# Design review: an antibody Fv against riboflavin synthase

The starting design was an antibody Fv set against riboflavin synthase from candidate-phyla bacteria, with all of its CDRs at the interface.

Starting design: VH: EVQLVESGGGLVQPGGSLRLSCAASGFSVISYYIHWVRQAPGKGLEWVARIELSRGFTRYADSVKGRFTISADTSKNTAYLQMNSLRAEDTAVYYCARGGEREKGAENVFFYWGQGTLVTVSS VL: DIQMTQSPSSLSASVGDRVTITCRASQDDIELYPNNLAWYQQKPGKAPKLLIYWAYILESGVPSRFSGSGSGTDFTLTISSLQPEDFATYYCQQFRRRPLTFGQGTKVEIK

Target: MFTGIIEEKGKIVSISRAKIQKITIRSDLEVQKGDSIAIQGICFTITEMAKSGFTVDVMRQTRGVTTLNQWRVGDYVNLERSLRISDRLGGHIMLGHVDEAGKLVRIKSNEYFFRMKSGNRPYVVPKGSVGINGVSLTIASIANTVFSVSLIPHTLNNTTLGLLRTGVLVNIEYDYLVKVLRKL

Predicted complex (target, then binder):
């Protein structure tokens, strides 16, 4: 379980092509084998320690729902370790279960606009929470299948959201509480 | 009000041992990184050690690795620095410091400092 | 290890002067994380005090005459109008990688 408060921008240093794909991340985060970690908002389990980081295994279904197929060696990724019982909840509750890869369609000043699948529209509420590439954000506006968030300088400087350009895909996780309430 | 109070400094001979304490109030030591930073007389600042108690991680500067041990006790809300095999170059004021909040991404920035405790290693 | 080099090592200034202190990191990796820098003020016989973190964010209670700027490997602390209480030693600190390292300090003295 995660909060959407990014601890580090890590760097992809290898992507294997084996039967089980492995991704190695350079990171100074204190982690160990068996820990859960969110990488660009995707929950992984650490399977190996590396000299200056860690390695995770990739499941096939993760590729189909996320931006993972676009990841390349040298890319930066948002990292967050799983919550401990003593941790403060800085953002909102996030599972690290990406719902879709959405597209950044417009940037206006500090406001970033994302297109979502129409079927997910009920999960987006005004002033509600959303996860973008693992970052907990507040929804600023909604029109049809496009919602916006306002990004402050701290977020732009300290997450991969500052690296985004119009036309790129991002991992979107909708608020789990809203999804549960909609099924009632 | 966040407070950190160091104690346990003093005069010790080379090869000796000393244990520093850092009593914390206004926050729980399990919720933040606790650091030790030292300053030799008339010199700059040197990071010494860090503990992330909630996850059980400790880290040390190369100059003290194998000789110093950082620890903490949640029941006393106190961090410690056990210093063994002390050398003259370990002579310094030792500060304990609390890192920033996780949501600020500044756990390795020293937001609160104690008053410091002097350790003198001399024959 | 990332070495932090401050310039100048000392300076003399009058109340009301604009003071600029620079800090340079020894490694290129800081360019990829341009804001992992903090600034501290230390008065004689006192513990350091945090002024700025993330290169430009003022800590609570720090006067607005203090500002930070820079990115990558080159960072600047500016005091727009020096006050009597600002005569102190200033340190930069990188927090991108272990070990955490400080600049050697810059002493600001009254002219």
């Amino acid at each position: 379980m995660f909060t959407g408060i990014i601890e580090e921008k890590g760097k992809i240093v290898s992507i294997s092509r084996a039967k089980i794909q492995k991704i190695t991340i350079r990171s100074d985060l204190e982690v160990q084998k068996g820990d859960s970690i969110a990488i660009q908002g995707i929950c992984f389990t650490i399977t190996e320690m590396a000299k200056s980081g860690f390695t995770v295994d990739v499941m096939r279904q993760t590729r189909g729902v996320t931006t993972l197929n676009q990841w390349r060696v040298g890319d930066y990724v948002n990292l967050e370790r799983s919550l401990r019982i003593s941790d403060r909840l800085g953002g909102h509750i996030m599972l690290g279960h990406v719902d879709e890869a959405g597209k950044l369609v417009r940037i206006k000043s500090n406001e970033y606009f994302f297109r979502m699948k129409s079927g997910n529209r009920p999960y987006v509420v005004p002033k509600g929470s959303v996860g973008i590439n693992g970052v907990s954000l507040t929804i600023a506006s909604i029109a049809n299948t496009v919602f916006s968030v306002s990004l402050i300088p701290h977020t732009l400087n300290n997450t991969t959201l500052g690296l985004l350009r119009t036309g790129v895909l991002v991992n979107i996780e909708y608020d789990y509480l809203v999804k549960v309430l909609r099924k009632l | 009000e966040v407070q950190l109070v160091e104690s346990g400094g003093g005069l010790v001979q080379p090869g000796g041992s000393l244990r520093l304490s850092c009593a914390a109030s206004g926050f729980s030591v399990i919720s933040y990184y606790i650091h030790w930073v030292r300053q030799a007389p008339g010199k700059g600042l040197e990071w010494v050690a860090r503990i992330e108690l909630s996850r059980g991680f400790t880290r040390y500067a190369d100059s003290v690795k194998g000789r110093f041990t950082i620890s903490a006790d949640t029941s006393k809300n106190t961090a410690y620095l056990q210093m063994n095999s002390l050398r003259a170059e370990d002579t310094a004021v030792y500060y304990c410091a609390r890192g920033g909040e996780r949501e600020k991404g500044a756990e390795n920035v020293f937001f609160y400092w104690g008053q410091g405790t002097l350790v003198t290693v001399s024959s | 290890d990332i070495q932090m080099t401050q310039s100048p090592s000392s300076l003399s200034a009058s109340v009301g002067d604009r003071v600029t202190i620079t800090c340079r990191a020894s490694q290129d990796d800081i360019e990829l994380y341009p804001n992992n820098l903090a600034w501290y003020q230390q008065k004689p016989g006192k513990a350091p005090k945090l002024l700025i973190y993330w290169a430009y964010i003022l800590e609570s209670g720090v006067p607005s005459r203090f500002s930070g700027s820079g990115s990558g490997t080159d960072f600047t602390l500016t005091i727009s109008s020096l006050q009597p209480e600002d005569f102190a030693t200033y340190y930069c600190q990188q927090f991108r990688r272990r070990p955490l390292t400080f600049g050697q300090g810059t002493k600001v003295e009254i002219k």

Every structure and binding outcome here was computed, not measured. Numbering runs sequentially along each chain; H: and L: mark the heavy and light chains, and unprefixed residues are the target's.

CDR-H2 covered Glu30, Val31 and Arg81, while CDR-H3 formed salt bridges with Glu7, Glu80, Asp87 and Arg88. The light chain lay against Lys9, Tyr76 and the helix carrying His154. Each step mutated the incumbent, the best design so far, and only improvements were carried forward.

## 1. H:Phe57Leu

H:Phe57, in CDR-H2, rested against Glu30 and Val31. The call for leucine was that predicted binding fell sharply. No reliable pose emerged, suggesting that the flat aromatic ring provided support that leucine could not.

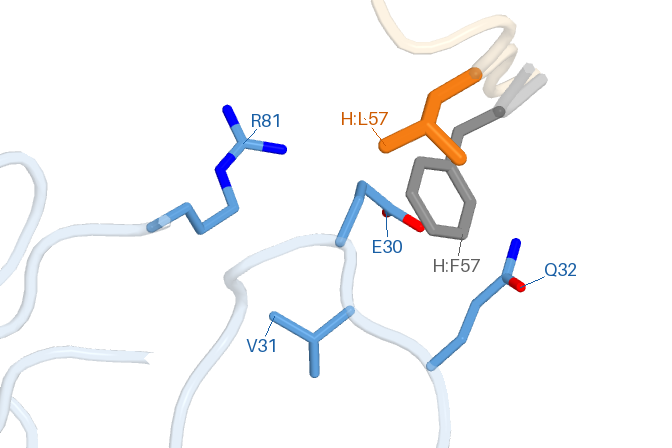
H:Phe57Leu, with the old side chain gray, the new one orange, and target Glu30, Val31, Gln32 and Arg81 blue. Here and below, any dashes link polar atoms that lie close in one sampled model; some don't hold up in repeat predictions, and the text doesn't count them.

## 2. L:Leu32Trp and L:Arg97Trp

L:Leu32 touched Tyr76, and L:Arg97, in CDR-L3, sat near the like-charged Arg26. The double tryptophan variant's predicted affinity came out ahead, making it the incumbent. L:Trp97 lay across Arg26, Ser27 and Asp28, while L:Trp32 found no lasting partner. Trading repulsion for packing probably helped, though neither mutation was tested alone.

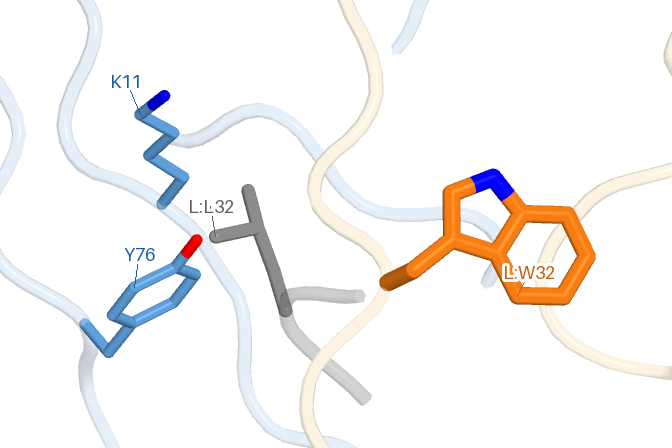
L:Leu32Trp beside Lys11 and Tyr76.

## 3. H:Arg55Thr and L:Pro34Tyr

H:Arg55 paired with Asp87, hydrogen-bonded to the Ser82 backbone and leaned on Arg81 and Arg84; L:Pro34 had no stable contact. This variant was expected to bind far more weakly than the incumbent. It could not be placed reliably. The arginine's bonds may have outweighed the nearby positive charges, but the new tyrosine could also have hurt.

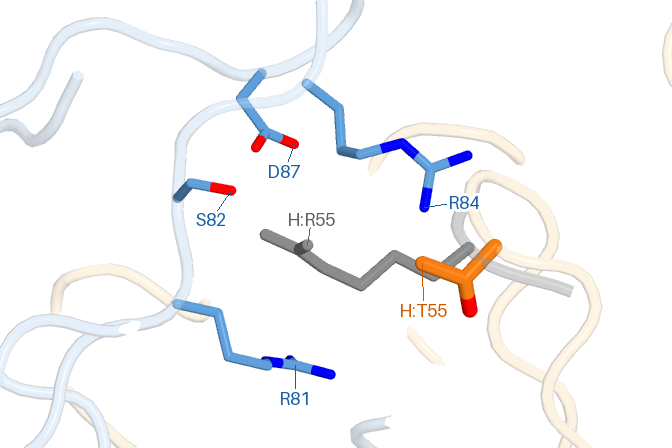
H:Arg55Thr, overlaid on the earlier pose, near Arg81, Ser82, Arg84 and Asp87.

## 4. H:Arg50Glu and H:Phe57Gly

H:Arg50 formed a salt bridge with Glu30, which H:Phe57 also touched. The computed call was that binding dropped steeply. H:Glu50 held no contact, H:Gly57 only grazed Glu30, and L:Arg98 lost its bridge there. Reversing a charge and removing the ring probably left this acidic patch poorly matched.

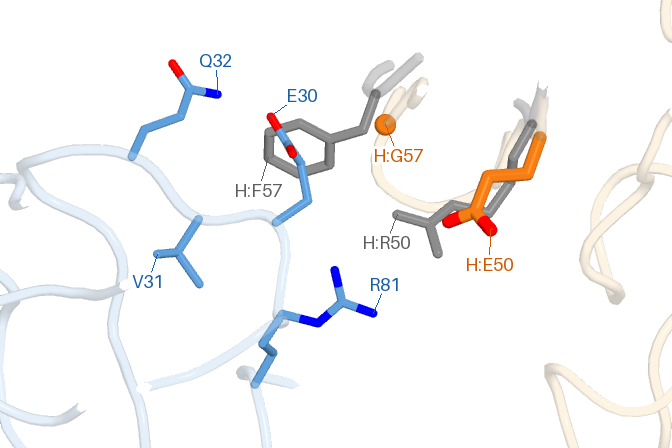
H:Arg50Glu and H:Phe57Gly near Glu30, Val31 and Arg81.

## 5. H:Glu101Ala and L:Pro34Asp

H:Glu101 brushed Arg88, while L:Pro34 had no regular partner. Predicted affinity came out about even, and the incumbent stayed. The alanine lost contact, but L:Asp34 formed a salt bridge with Lys9. The changes may have cancelled, or both mattered little, as is common for exposed charges.

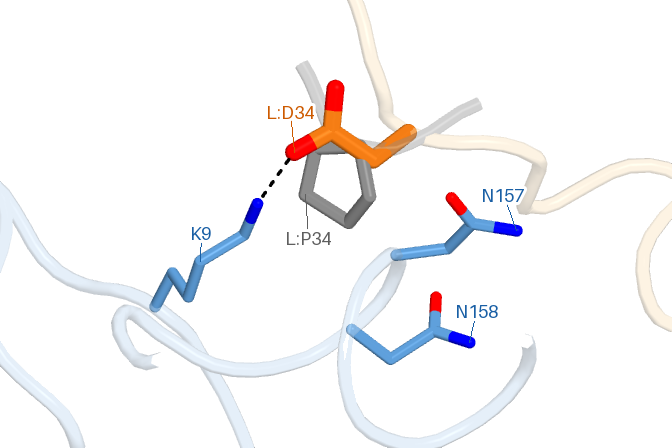
L:Pro34Asp near Lys9, Asn157 and Asn158.

## 6. H:Phe57Arg and H:Lys104Tyr

H:Phe57 covered Glu30 and Val31, and H:Lys104, in CDR-H3, just reached His154. The variant was expected to hold the target much more weakly. Without a dependable pose, contacts could not show which mutation was responsible.

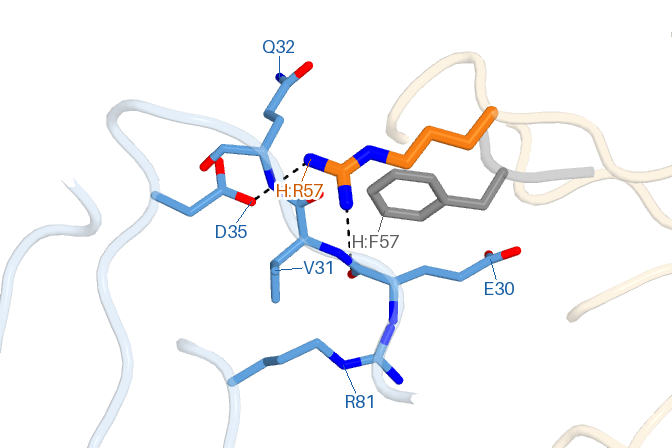
H:Phe57Arg near Glu30, Val31 and Asp35.

## 7. L:Ile30Met

L:Ile30, in CDR-L1, made no persistent target contact. The call for methionine was a large fall in predicted binding. It made no contact either, but neighbouring L:Glu31 lost its hold on Tyr76. The branched isoleucine may have shaped the loop; direct contacts did not explain the loss.

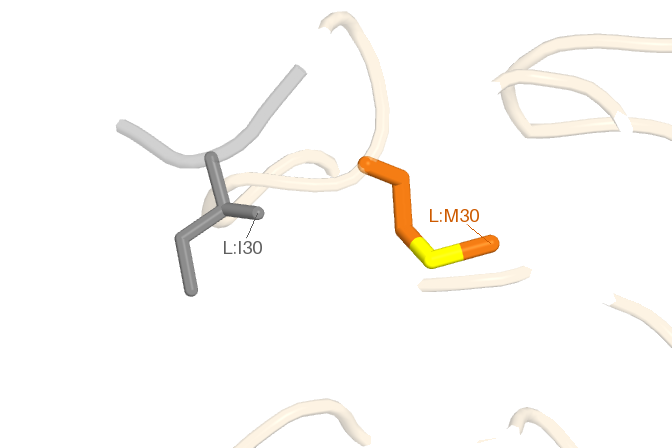
L:Ile30Met, with the old binder overlaid on the new pose and no target residue close enough to draw.

## 8. H:Arg59Gly and L:Arg98Val

Both arginines formed salt bridges with Glu30, and L:Arg98 also gripped Asp28. Set against the incumbent, the variant's modelled affinity came out far behind. Its pose was uncertain, plausibly because the acidic loop had lost positive partners from both chains.

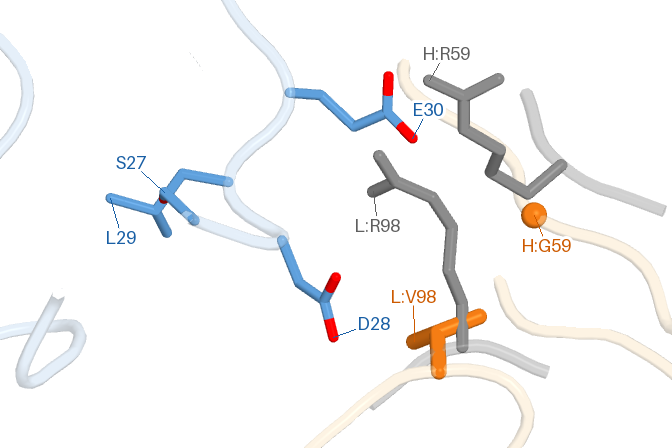
H:Arg59Gly and L:Arg98Val beside Ser27, Asp28, Leu29 and Glu30.

## 9. H:Tyr33Ile

H:Tyr33, in CDR-H1, hydrogen-bonded to Arg81. The isoleucine variant was expected to bind about as tightly as the incumbent, which was retained. Isoleucine made no lasting contact, so the hydrogen bond appeared dispensable.

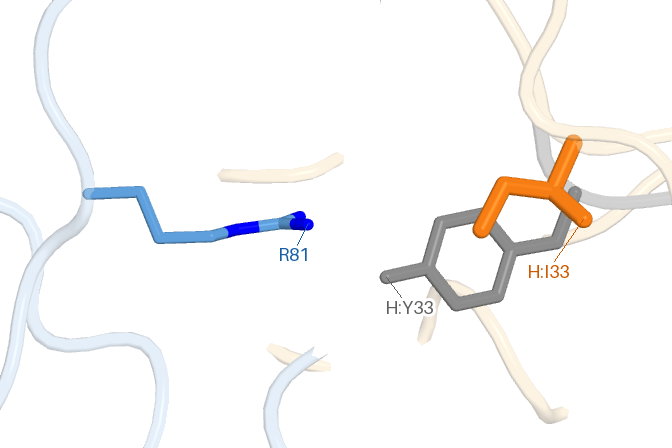
H:Tyr33Ile beside Arg81.

## 10. H:Tyr32His and H:Phe57Arg

H:Tyr32 skimmed Arg88, and H:Phe57 lay on Glu30 and Val31. The predicted call put binding far down. No trustworthy pose resulted. Arginine at H:57 was shared with step 6, hinting that a positive charge near Glu30 could not replace the ring, although it was never isolated.

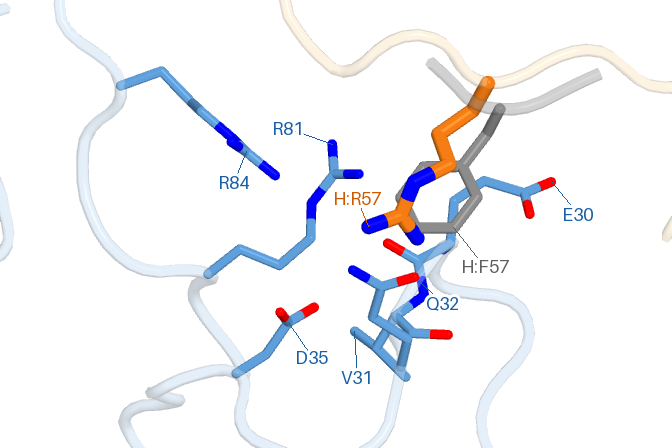
H:Phe57Arg near Glu30, Val31, Arg81 and Arg84.

## 11. H:Phe57Ile

This mutation exchanged the ring over Glu30 and Val31 for a branched aliphatic side chain. Computed affinity came out far behind the incumbent's. The pose was again unresolved, and together with leucine this suggested that aromatic shape mattered beyond hydrophobicity.

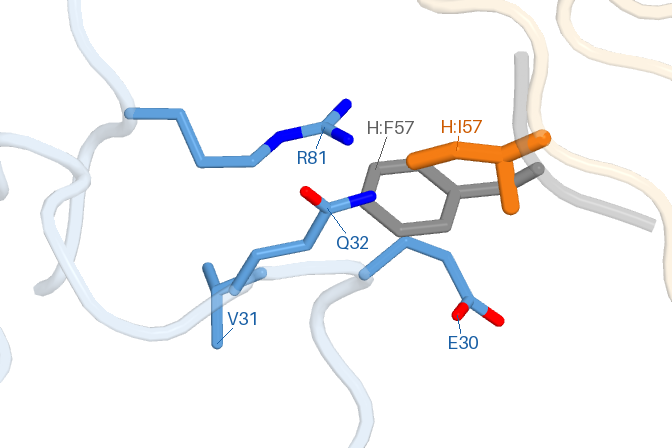
H:Phe57Ile near Glu30, Val31, Gln32 and Arg81.

## 12. H:Lys104Tyr

H:Lys104 had only a glancing contact with His154. The tyrosine variant was expected to bind more tightly and became the incumbent. Its ring nestled among Ile6, His154, Asn158 and Thr159, and its backbone hydrogen-bonded with those of Ile6 and Glu7. H:Gly105 also gained a backbone bond to Glu7. Filling this niche likely anchored CDR-H3, and the gain pointed to H:Phe57Arg as the liability in step 6.

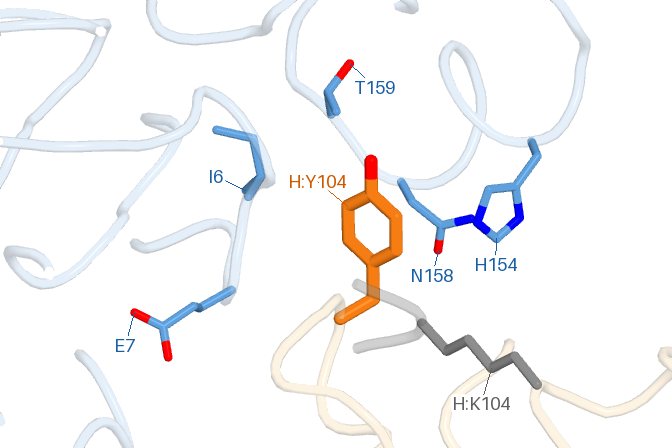
H:Lys104Tyr among Ile6, Glu7, His154, Asn158 and Thr159, with the old binder overlaid on the new pose.

## 13. L:Arg98Tyr

L:Arg98 held Asp28 through packing, hydrogen bonds and a salt bridge. The call for tyrosine was that modelled binding dropped heavily. It kept the packing and the bond from its own backbone, but lost the salt bridge and the bond to Asp28's backbone. Positive charge therefore seemed important here.

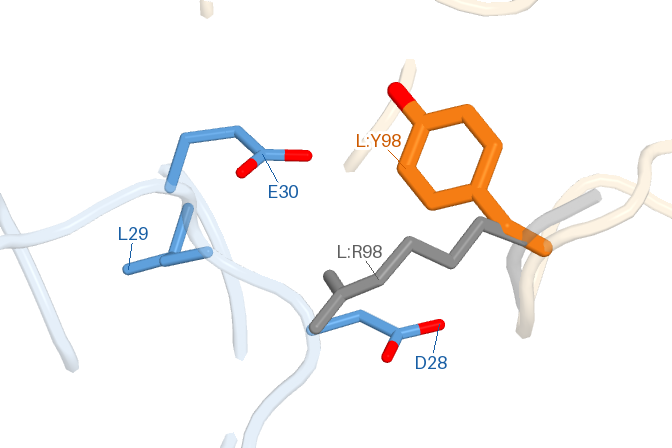
L:Arg98Tyr beside Asp28, Leu29 and Glu30.

## 14. L:Glu31Asp and L:Tyr33His

L:Glu31 had no firm contact in the incumbent, while L:Tyr33 lay against Lys9 and bonded to its backbone. The pair's predicted affinity came out ahead, and both mutations were carried forward. L:Asp31 formed a salt bridge with Lys11, L:His33 preserved the Lys9 contacts, and both touched Tyr76. The smaller side chains may have fitted these strands more closely, though their separate shares were unknown.

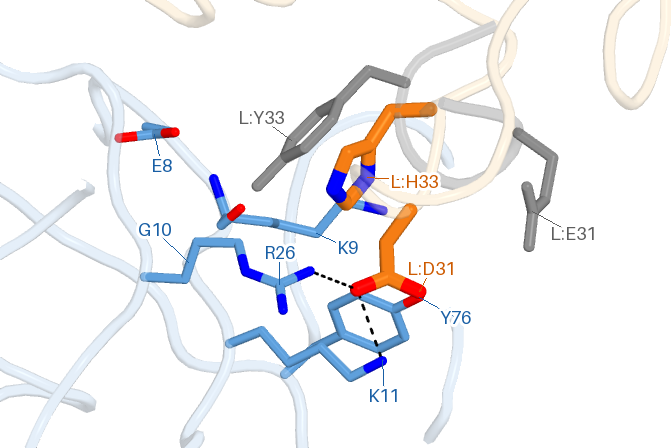
L:Glu31Asp and L:Tyr33His near Lys9, Lys11 and Tyr76.

## 15. H:Glu101Asp and H:Tyr104Lys

H:Glu101 now paired with Arg88, and H:Tyr104 filled the niche between Ile6 and the helix. The variant was expected to bind far less tightly. The shorter aspartate lost Arg88, lysine scarcely reached His154, and the backbone bonds to Ile6 and Glu7 vanished. Given step 12, losing the ring probably contributed.

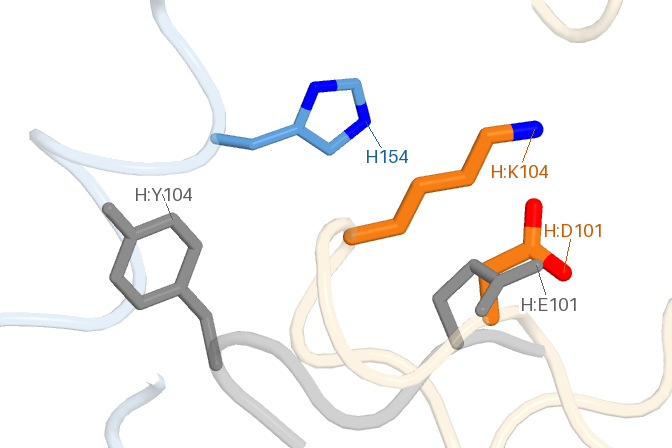
H:Glu101Asp and H:Tyr104Lys with His154, the old binder overlaid on the new pose.

## 16. H:Tyr104Arg and L:Ile30Thr

H:Tyr104 contacted Ile6, His154, Asn158 and Thr159, while L:Ile30 grazed Arg26. The call was a steep decline in predicted binding. Arginine touched His154 and bonded through its backbone to Asn158, but lost Ile6 and Thr159; the L:Thr30 backbone bonded to Lys11. A flexible cation seemed a poor substitute for the ring, though step 7 made the threonine suspect too.

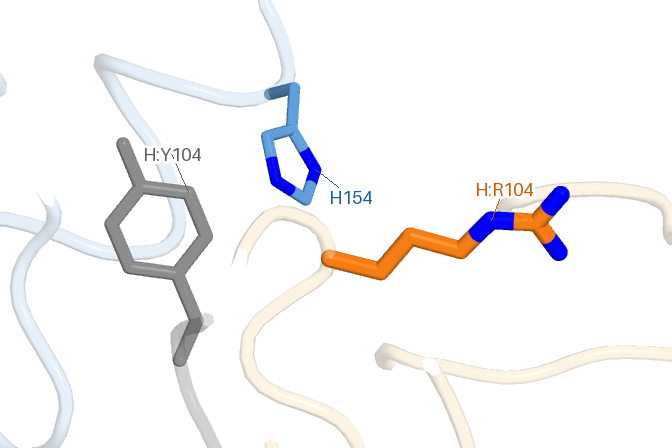
H:Tyr104Arg beside His154, with the old binder overlaid on the new pose.

## 17. H:Tyr33Asp

H:Tyr33 still hydrogen-bonded to Arg81. The aspartate variant's computed affinity came out far behind the incumbent's. Aspartate formed no bridge to Arg81, and L:His33 lost its bond to Lys9. Since isoleucine had been tolerated, the likelier cost was an unpaired negative charge near Glu30.

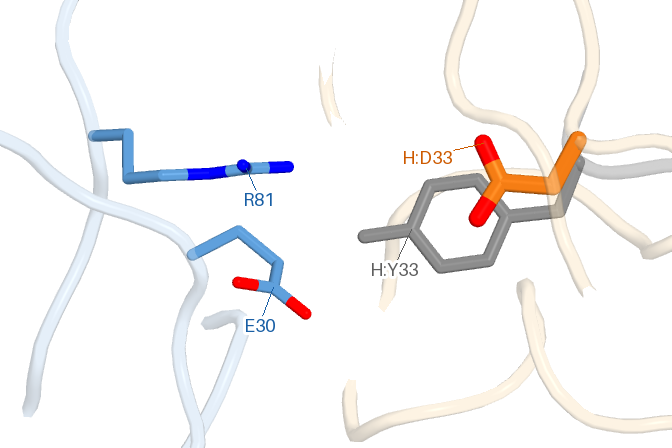
H:Tyr33Asp near Glu30 and Arg81.

## The final design and what the target wanted

The best design came from step 14 and was predicted to bind far better than the start, in a confidently modelled pose. It carried H:Lys104Tyr, L:Glu31Asp, L:Leu32Trp, L:Tyr33His and L:Arg97Trp.

Final design: VH: EVQLVESGGGLVQPGGSLRLSCAASGFSVISYYIHWVRQAPGKGLEWVARIELSRGFTRYADSVKGRFTISADTSKNTAYLQMNSLRAEDTAVYYCARGGEREYGAENVFFYWGQGTLVTVSS VL: DIQMTQSPSSLSASVGDRVTITCRASQDDIDWHPNNLAWYQQKPGKAPKLLIYWAYILESGVPSRFSGSGSGTDFTLTISSLQPEDFATYYCQQFRWRPLTFGQGTKVEIK

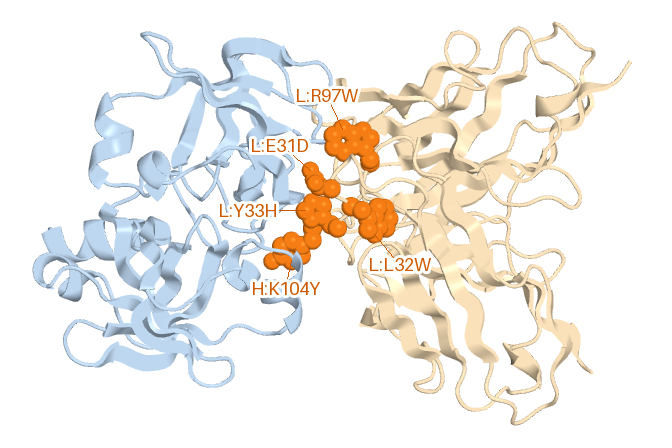
The final complex, with the target pale blue, the binder pale orange and side chains changed from the start as orange spheres.

The predictions favored aromatic anchors: phenylalanine at H:57 over Glu30 and Val31, and tyrosine at H:104 between Ile6 and the His154 helix. They also favored arginines facing the target's acids, most clearly L:Arg98 at Asp28. Paired mutations gave less direct support for H:Arg50 and H:Arg59 at Glu30, H:Arg55 at Asp87, tryptophan at L:97 against Arg26, and compact L:Asp31 and L:His33 along Lys11 and Lys9.

They disfavored aliphatic replacements at H:57, flexible cations at H:104, loss of the charge at L:98, and an acid at H:33, where isoleucine was tolerated. They also favored leaving L:Ile30 alone, despite how little of the target it touched.